Mutations in an antibody Fv directed at a DUF3343 domain-containing protein

An arginine projecting from a helix marks the site considered here, on a DUF3343 domain-containing protein from Eubacteriales. Structures and changes in binding alike come from computation, and none has been measured.

Target sequence: MDYYLAIYSSVTLATRVQRQLGYEGENVGMLHTPRSISKGGCSYALRFKKNKLPIVKKVSEQLGIKIKGIYKEIGNDCYKAYEQV

Starting Fv: VH: EVQLVESGGGLVQPGGSLRLSCVASGLTSKAYTASWVRQAPGKGLEWVSAILSRDGNTYYSDSVKGRFTISRDSSMNTLYLQMDSLRVEDTAVYFCARDDDPNDDVIYASIIEFEYWGQGTLVTVSS VL: QSVVTQPPSVSAAPGQKVTISCSGGSFGSSNSFASWYQQLPGTAPKLLIYDNFRRPSGIPDRFSGSKSGTSATLDITGLQTGDEADYYCGTDDDNGETYVFGGGTKLTVL

The two are predicted to dock like this:
Amino acid sequence: MDYYLAIYSSVTLATRVQRQLGYEGENVGMLHTPRSISKGGCSYALRFKKNKLPIVKKVSEQLGIKIKGIYKEIGNDCYKAYEQV
Amino acid sequence: EVQLVESGGGLVQPGGSLRLSCVASGLTSKAYTASWVRQAPGKGLEWVSAILSRDGNTYYSDSVKGRFTISRDSSMNTLYLQMDSLRVEDTAVYFCARDDDPNDDVIYASIIEFEYWGQGTLVTVSS
Amino acid sequence: QSVVTQPPSVSAAPGQKVTISCSGGSFGSSNSFASWYQQLPGTAPKLLIYDNFRRPSGIPDRFSGSKSGTSATLDITGLQTGDEADYYCGTDDDNGETYVFGGGTKLTVL
């Protein structure tokens, strides 16, 4: 099962996207951006299955919220890596 | 039906203490932000404090930092505001407010707006 | 502690349109978002608009919101006497640690 991260610049932006997705019946997770892909400062990611990427992009665009980056999650619970897509 | 019911308001002297309670019903979300918002007589709304349900992090406006303490009892779905070192300017109606995330799997909720409101409880600080 | 500015009062006749503005403070960035609240006399506030333009369920579409640059607006069309109330805008900080309300606008329906 492929998971993706969408990176946002602040917790409030990620929260607004996640909440709107929830209103549309799409549940996604949220976490601090992994340090291995963080570009400095604190940022936040939504974590979701691959098939939700189109609606995550749509909701972000509708709110005027920029996605800073999109990453594919690689590995398992013991080791995770991220590949920019 | 969602209800937020505040209690614990009353008359208190400057320097005194008071504890407000807010009991929520009709809400099932595990991910929410709970807040106190106050309104002095004839004045506007002022955000006072918030607690995030997930991690228990607390936040305060500069006007109350060090004097007020927000807390909750998750087993009773109750929000508290302990108010110490009260001043005349703390006189206000205190509203309990909540913003519930429809997505219960949220690691972090944040303070972004207030969807649900109680009817308020009056705190009067006077000599 | 940011100051968010609203006009102190507005008025119009039934059936007409009013616009209430909100600016300053945290509205200084393109990432800021406005919420709007209605407070009828003697009652608790009620959320009218969130995320600049979205309406909660049960809010009629004659209430609409928008944001342009550093200013947010609430438009109320088809004014009714029951719309006579105080209206507040509000916004978060980007860190999710504080929240600020505007000073409020009293709407009178003449």
């Amino acid at each position: 099962m492929d998971y993706y991260l969408a990176i946002y610049s602040s917790v409030t932006l990620a929260t607004r996207v996640q909440r709107q997705l929830g209103y549309e019946g799409e549940n996604v997770g949220m976490l601090h951006t992994p340090r291995s892909i963080s570009k400095g400062g604190c940022s936040y990611a939504l974590r979701f299955k691959k098939n939700k990427l189109p609606i995550v992009k749509k909701v972000s665009e509708q709110l005027g919220i920029k996605i800073k980056g999109i990453y594919k999650e690689i590995g398992n619970d013991c080791y995770k890596a991220y590949e920019q897509v | 039906e969602v209800q937020l019911v505040e209690s614990g308001g009353g008359l208190v002297q400057p320097g005194g203490s008071l504890r407000l309670s807010c009991v929520a019903s009709g809400l099932t979300s595990k991910a929410y932000t709970a807040s106190w918002v106050r309104q002095a007589p004839g004045k506007g709304l002022e955000w006072v404090s918030a607690i995030l349900s997930r991690d228990g992090n607390t936040y305060y406006s500069d006007s109350v930092k060090g004097r007020f303490t927000i807390s909750r009892d998750s087993s009773m779905n109750t929000l508290y505001l302990q108010m110490d070192s009260l001043r005349v300017e703390d006189t206000a109606v205190y509203f309990c407010a909540r913003d519930d995330d429809p997505n219960d799997d949220v690691i972090y909720a944040s303070i972004i707006e207030f969807e649900y409101w109680g009817q308020g409880t009056l705190v009067t600080v006077s000599s | 502690q940011s100051v968010v500015t609203q006009p102190p009062s507005v008025s119009a006749a039934p059936g007409q349109k009013v616009t209430i503005s909100c600016s300053g403070g945290s509205f200084g960035s393109s990432n800021s978002f406005a919420s709007w609240y209605q407070q009828l006399p003697g009652t608790a506030p009620k959320l009218l608009i969130y995320d600049n333009f979205r309406r909660p369920s049960g809010i009629p579409d004659r209430f609409s919101g928008s944001k342009s640059g550093t200013s947010a607006t609430l438009d109320i069309t088809g004014l009714q006497t029951g719309d006579e109330a105080d209206y507040y805008c509000g916004t978060d900080d980007d860190n999710g640690e504080t929240y600020v309300f505007g000073g409020g606008t009293k709407l009178t329906v003449l």

Numbering is sequential along each chain. Antibody residues are marked HC (heavy chain) or LC (light chain), and unmarked residues are the target's. Initially that arginine, Arg19, forms salt bridges with HC Asp99, HC Glu113 and LC Asp51, while nearby Arg16 pairs with the last two and LC Asp92. Each variant is built on the working design, the best so far, and compared with it.

(1) LC Arg54→Phe replaces a CDR-L2 residue lying against Gln20, and LC Asp93→Ile a CDR-L3 residue with no lasting contact. With both in place, the target is predicted to be engaged better than by the starting design. LC Phe54 reaches Gln62 and Leu63 as well as Gln20, while LC Ile93 stays clear. HC Ile111 takes over from HC Ile112 against Arg16 and also meets Thr15 and Arg19. The ring plausibly suits Leu63, though neither mutation is tested alone. Both are kept.

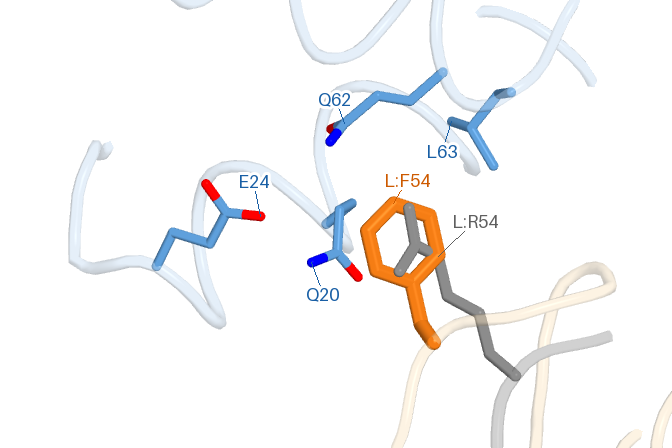
LC Arg54→Phe beside Gln20, Glu24, Gln62 and Leu63, with the old side chain gray, the new one orange and target residues blue. Only one of the repeated predictions is pictured each time, with dashes for its possible hydrogen bonds; a bond that most other predictions lack is treated as absent in the text.

(2) LC Asp92→Glu lengthens the CDR-L3 side chain that pairs with Arg16. It is predicted to be strongly unfavorable for binding, and no reliable complex emerges. Since the charge is unchanged, the extra methylene may not fit.

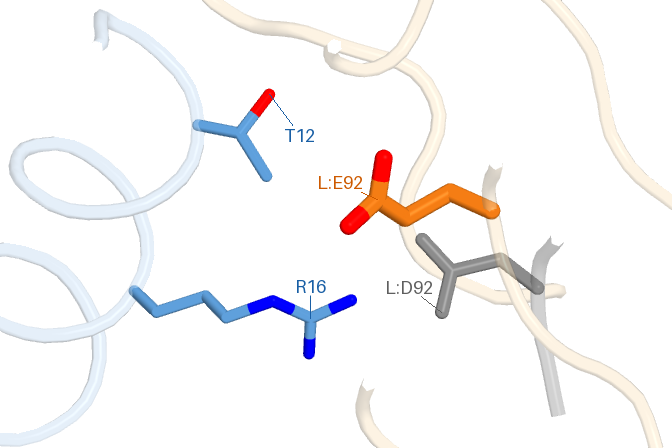
LC Asp92→Glu with Thr12 and Arg16.

(3) HC Asp101→Tyr and HC Ile112→Asp alter two CDR-H3 residues, the first resting on Arg19, the second without steady contact. The variant reduces modelled binding. HC Tyr101 touches Thr15 and Arg19, and HC Asp112 forms salt bridges with both arginines, but HC Ile111 leaves Thr15, Arg16 and Arg19. The new ion pairs may not repay that lost packing.

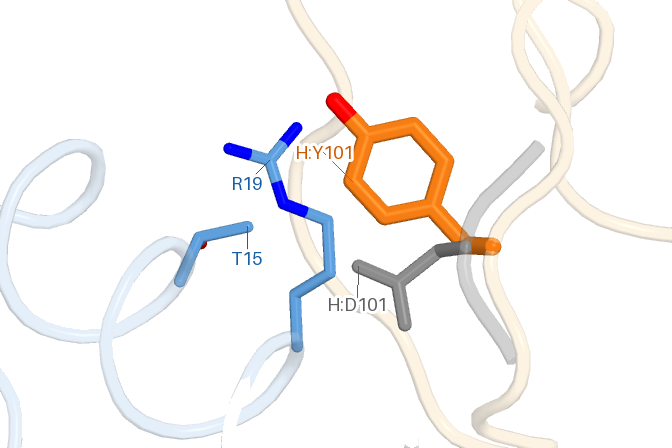
HC Asp101→Tyr with Thr15 and Arg19.

(4) HC Ile107→Leu is paired with HC Ile112→Asp; neither CDR-H3 isoleucine touches the target consistently at this stage. With these mutations, predicted engagement is far worse than for the working design. The complex cannot be placed with confidence, so contacts offer no explanation.

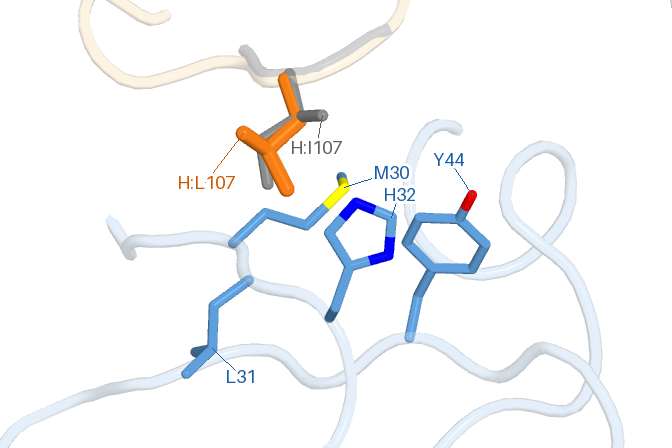
HC Ile107→Leu with Met30, Leu31, His32 and Tyr44.

(5) HC Tyr108→Gly removes a CDR-H3 ring from Val11, and LC Asn31→Tyr enlarges a CDR-L1 residue touching Leu13. The pair is predicted to be favorable for binding. LC Tyr31 covers Leu13 and Ile65 and hydrogen-bonds to the Lys66 backbone. HC Gly108 only grazes the target, but new hydrogen bonds link the HC Asp100 backbone to Tyr23, and HC Asp105 to Gln18 and the Met30 backbone. Added aromatic packing, a more pliable loop or both could be responsible. Both mutations enter the working design.

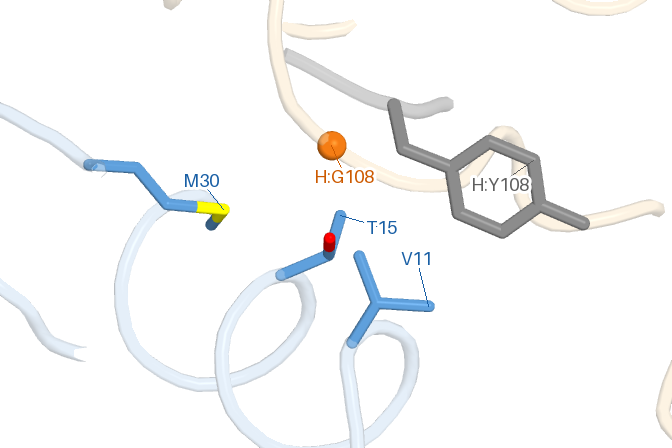
HC Tyr108→Gly with Val11, Thr15 and Met30.

(6) LC Tyr50→Leu changes a framework residue that hydrogen-bonds to Gln20 and lies against it and Tyr23. LC Phe54→Tyr adds a hydroxyl to the ring touching Gln20, Gln62 and Leu63. The computed effect is to reduce binding. LC Leu50 retains only Tyr23, LC Tyr54 trades Gln62 and Leu63 for Tyr23, and the HC Asp99 salt bridge to Arg19 disappears. These losses apparently outweigh new LC contacts with Leu63 and Gly64.

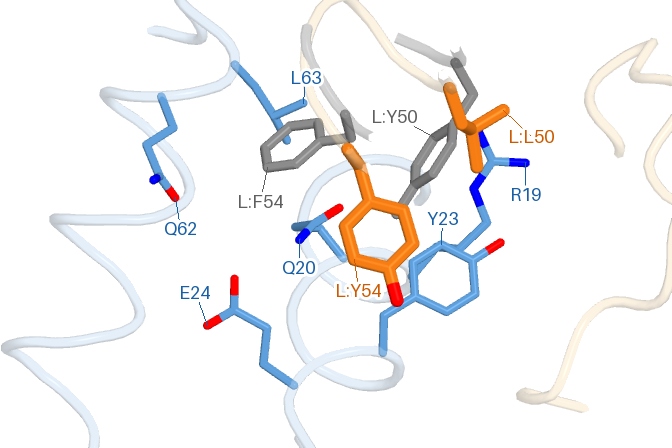
LC Phe54→Tyr and LC Tyr50→Leu with Arg19, Gln20, Tyr23, Glu24, Gln62 and Leu63.

(7) HC Asp100→Tyr alters a residue whose backbone bonds to Tyr23, and LC Asp92→Gln replaces a salt-bridge partner of Arg16. With both present, the target is predicted to be engaged far worse. The Tyr23 bond survives and LC Gln92 hydrogen-bonds to Arg16, but the bonds to the Met30 and Lys66 backbones vanish. Glutamine shares the length of the glutamate in variant 2, which may matter, although HC Tyr100 could also contribute.

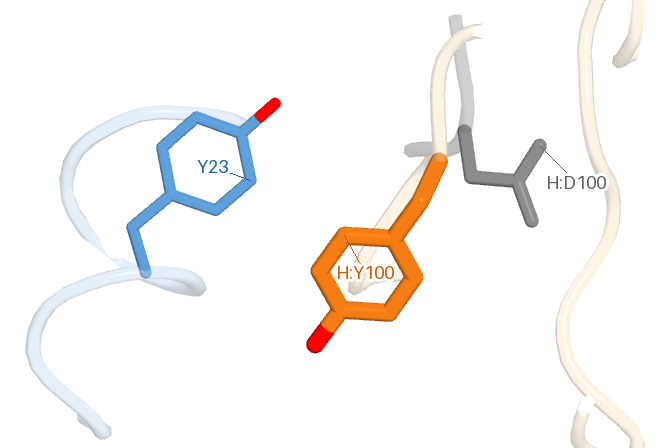
HC Asp100→Tyr with Tyr23.

(8) HC Asp99→Leu removes a CDR-H3 carboxylate paired with Arg19. It is unfavorable for predicted binding. The leucine scarcely reaches Arg19, and the loop loses its hydrogen bonds to Tyr23 and Met30 while gaining contacts at Thr12, Thr15 and Arg16. The salt bridge probably helps hold CDR-H3 in position.

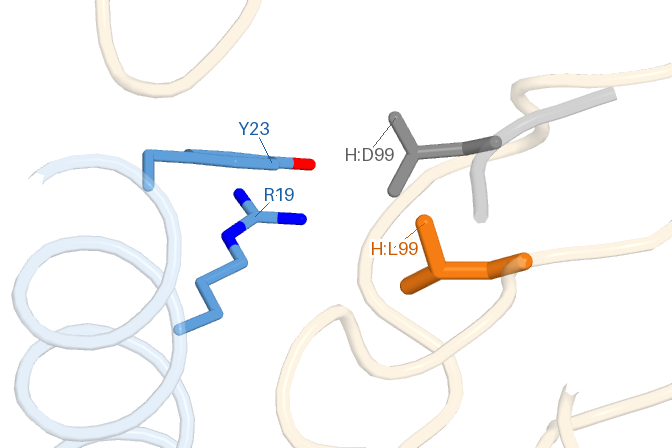
HC Asp99→Leu with Arg19 and Tyr23.

(9) LC Phe53→Val shrinks a CDR-L2 residue that only brushes Gln62. The variant improves modelled binding and becomes the working design. The valine is equally peripheral, but LC Phe33 regains a contact with Leu63 that it lost in variant 5. The benefit may be indirect, with less bulk letting neighboring residues settle.

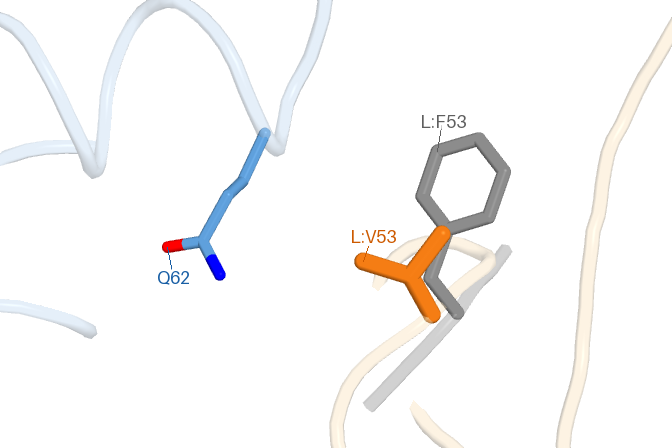
LC Phe53→Val with Gln62.

(10) HC Ile112→Asp is now made alone, at a position still lacking steady contact. With it, predicted engagement is far worse. The aspartate pairs with Arg19, but HC Asp105 loses the Met30 backbone, HC Ile107 loses Tyr44 and HC Ala109 loses Val11. The isoleucine may support the loop's shape, which would also fit variants 3 and 4.

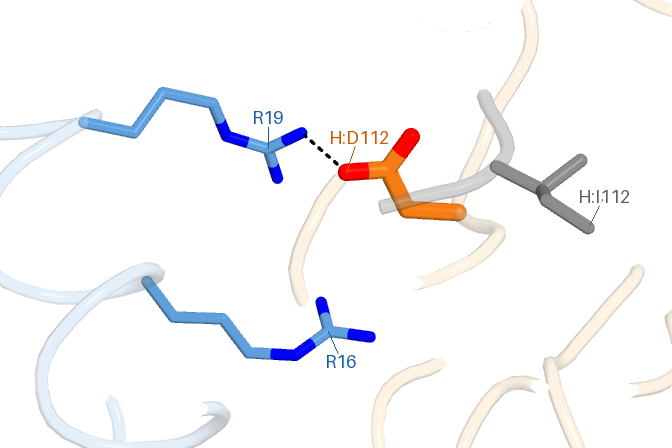
HC Ile112→Asp with Arg16 and Arg19.

(11) LC Tyr31→Lys and LC Phe33→Leu replace two CDR-L1 rings that together cover Leu13, Arg16, Leu63, Gly64 and Ile65, with the tyrosine also bonding to the Lys66 backbone. The pair is computed to be strongly unfavorable. LC Lys31 makes only glancing contacts, and LC Leu33 keeps just Arg16. Uncovering the hydrophobic patch is the likely cost, perhaps compounded by a positive charge near Arg16.

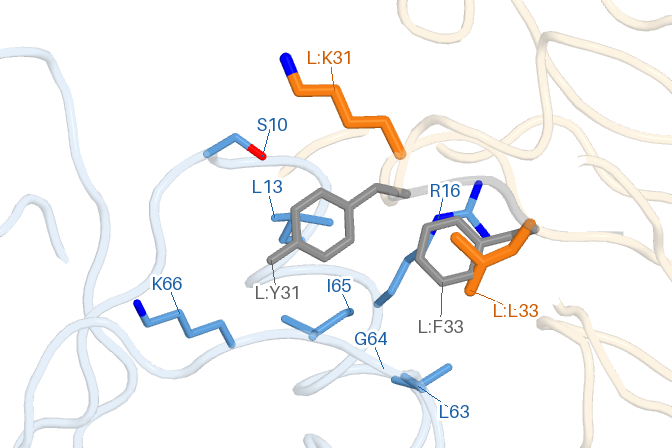
LC Tyr31→Lys and LC Phe33→Leu with Ser10, Leu13, Arg16, Leu63, Gly64, Ile65 and Lys66.

(12) HC Ile107→Trp enlarges a residue now seated on the strand residues Met30, Leu31 and Tyr44, while LC Tyr50→Gln removes the ring beside Gln20 and Tyr23. The variant reduces predicted binding. HC Trp107 touches Met30 and His32, and LC Gln50 has little contact and no bond to Gln20. As in variant 6, losing the tyrosine may be costly, but it is not isolated in either case.

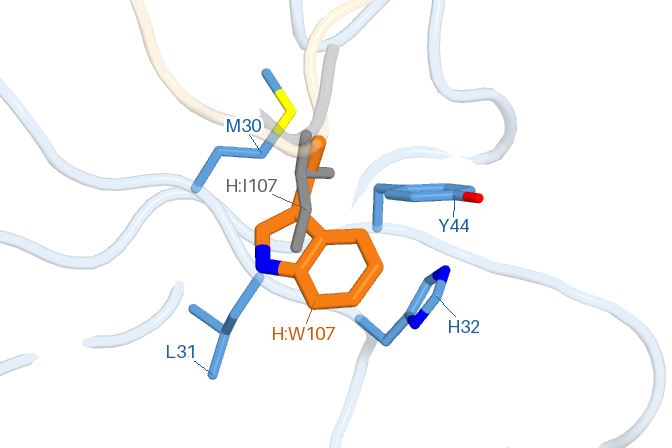
HC Ile107→Trp with Met30, Leu31, His32 and Tyr44.

(13) HC Pro102→Tyr replaces a CDR-H3 proline nestled against Arg19, Gly22 and Tyr23. LC Phe33→Trp enlarges the ring on Leu13, Arg16, Leu63 and Ile65. With both, the target is expected to be engaged far worse. LC Trp33 keeps most of its predecessor's contacts and bonds to the Leu63 backbone, but HC Tyr102 retains only Tyr23, and the HC Asp100 and LC Tyr31 hydrogen bonds break. Either larger ring could be displacing its neighbors.

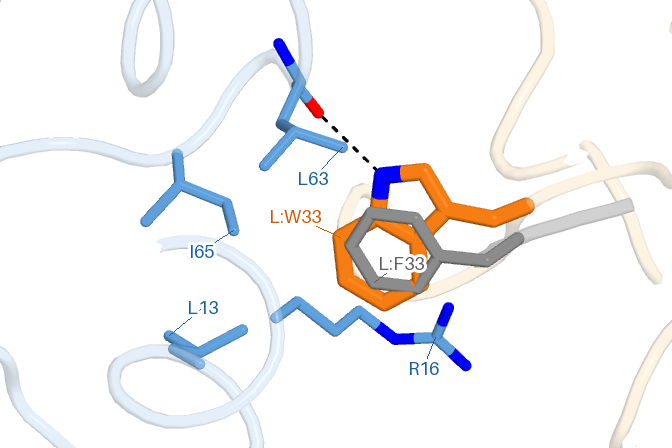
LC Phe33→Trp with Leu13, Arg16, Leu63 and Ile65.

(14) HC Ile107→Leu, made alone, shifts the branch point of the side chain on Met30, Leu31 and Tyr44. It is about neutral for predicted binding and is not adopted. Leucine keeps Met30 and Leu31 and exchanges Tyr44 for His32. This surface seems to accept either aliphatic shape, pointing to HC Asp112 as the likelier problem in variant 4.

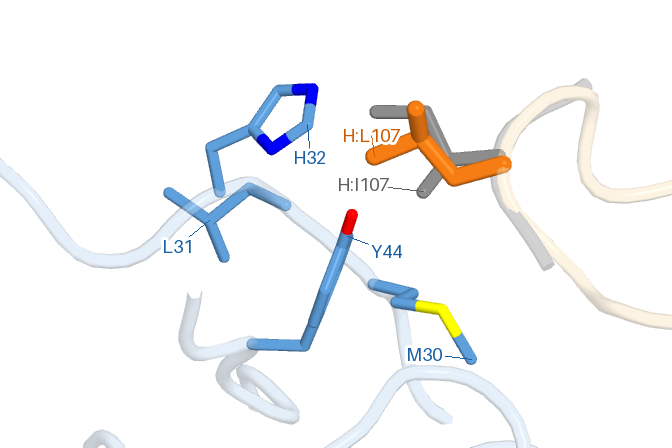
HC Ile107→Leu with Met30, Leu31, His32 and Tyr44.

(15) LC Phe33→Glu substitutes an acid for the ring spanning Leu13, Arg16, Leu63 and Ile65. It greatly reduces modelled binding, leaving no dependable pose. Despite the nearby arginine, a carboxylate probably suits this largely nonpolar patch poorly.

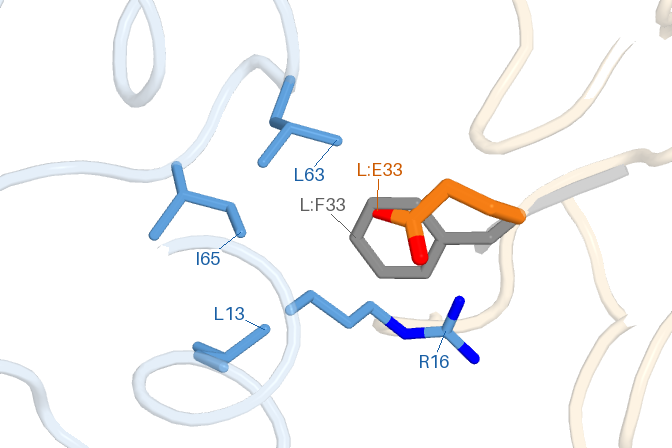
LC Phe33→Glu, superposed on the earlier design's pose, with Leu13, Arg16, Leu63 and Ile65.

(16) LC Asp92→Asn neutralizes a partner of Arg16 without changing its length. With it, the target is predicted to be engaged about as well as by the working design, which is retained. A hydrogen bond replaces the salt bridge. Alongside variants 2 and 7, this suggests that length matters more than charge here.

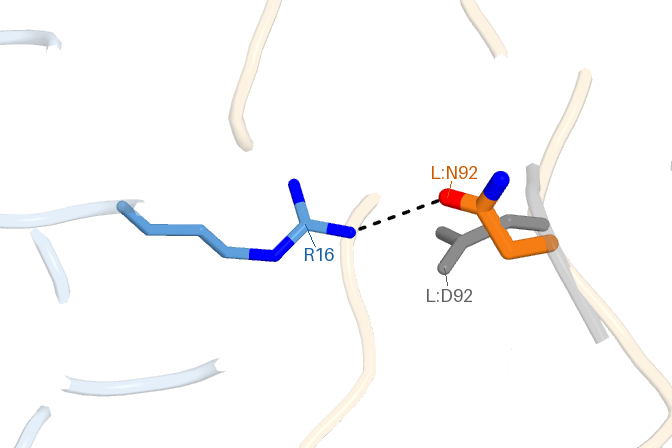
LC Asp92→Asn with Arg16.

(17) HC Pro102→Leu alters the contact with Arg19, Gly22 and Tyr23, and HC Ile107→Trp that with Met30, Leu31 and Tyr44. The combination is predicted to be strongly unfavorable. HC Trp107 keeps all of those strand contacts, whereas HC Leu102 disengages, HC Asp99 and HC Asp101 lose Arg19, and HC Asp100 loses Tyr23. The proline's compact rigidity may organize this stretch, although it is never mutated alone.

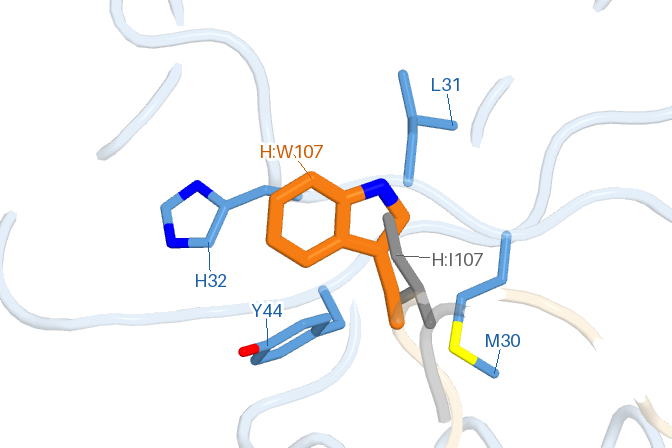
HC Ile107→Trp with Met30, Leu31, His32 and Tyr44.

The best design overall is variant 9, carrying HC Tyr108→Gly and LC Asn31→Tyr, Phe53→Val, Arg54→Phe and Asp93→Ile. It is predicted to bind far better than the starting Fv, with a confidently modelled interface.

Final Fv: VH: EVQLVESGGGLVQPGGSLRLSCVASGLTSKAYTASWVRQAPGKGLEWVSAILSRDGNTYYSDSVKGRFTISRDSSMNTLYLQMDSLRVEDTAVYFCARDDDPNDDVIGASIIEFEYWGQGTLVTVSS VL: QSVVTQPPSVSAAPGQKVTISCSGGSFGSSYSFASWYQQLPGTAPKLLIYDNVFRPSGIPDRFSGSKSGTSATLDITGLQTGDEADYYCGTDIDNGETYVFGGGTKLTVL

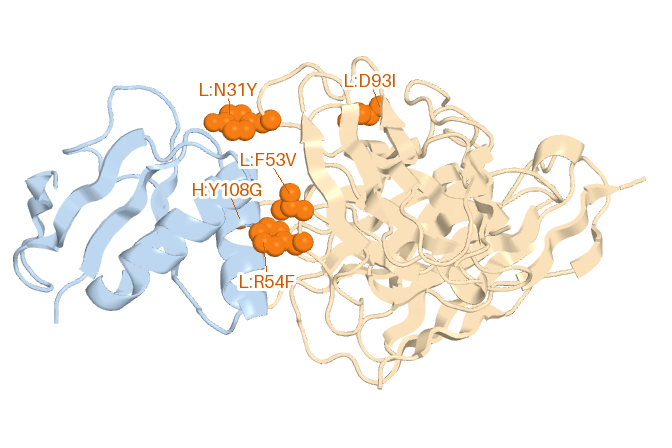
The final complex, with the target pale blue, the Fv pale orange and side chains that differ from the start as orange spheres.

On this target, the predictions favor short polar partners for the arginines: aspartate at HC 99 for Arg19, aspartate or asparagine at LC 92 for Arg16, and the untested LC Asp51 bridging both. They favor aromatic cover around Leu13, Leu63 and Ile65 from LC Tyr31, LC Phe33 and LC Phe54, with LC Tyr50 beside Gln20 and Tyr23 and valine over phenylalanine at LC 53. In CDR-H3, the preferred arrangement places HC Pro102 against Gly22 and Tyr23, isoleucine or leucine at HC 107 on Met30 and Leu31, and HC Ile111 along the helix. They disfavor a longer side chain at LC 92, charge on the hydrophobic patch, and an acid at HC 112, even when it gains a salt bridge.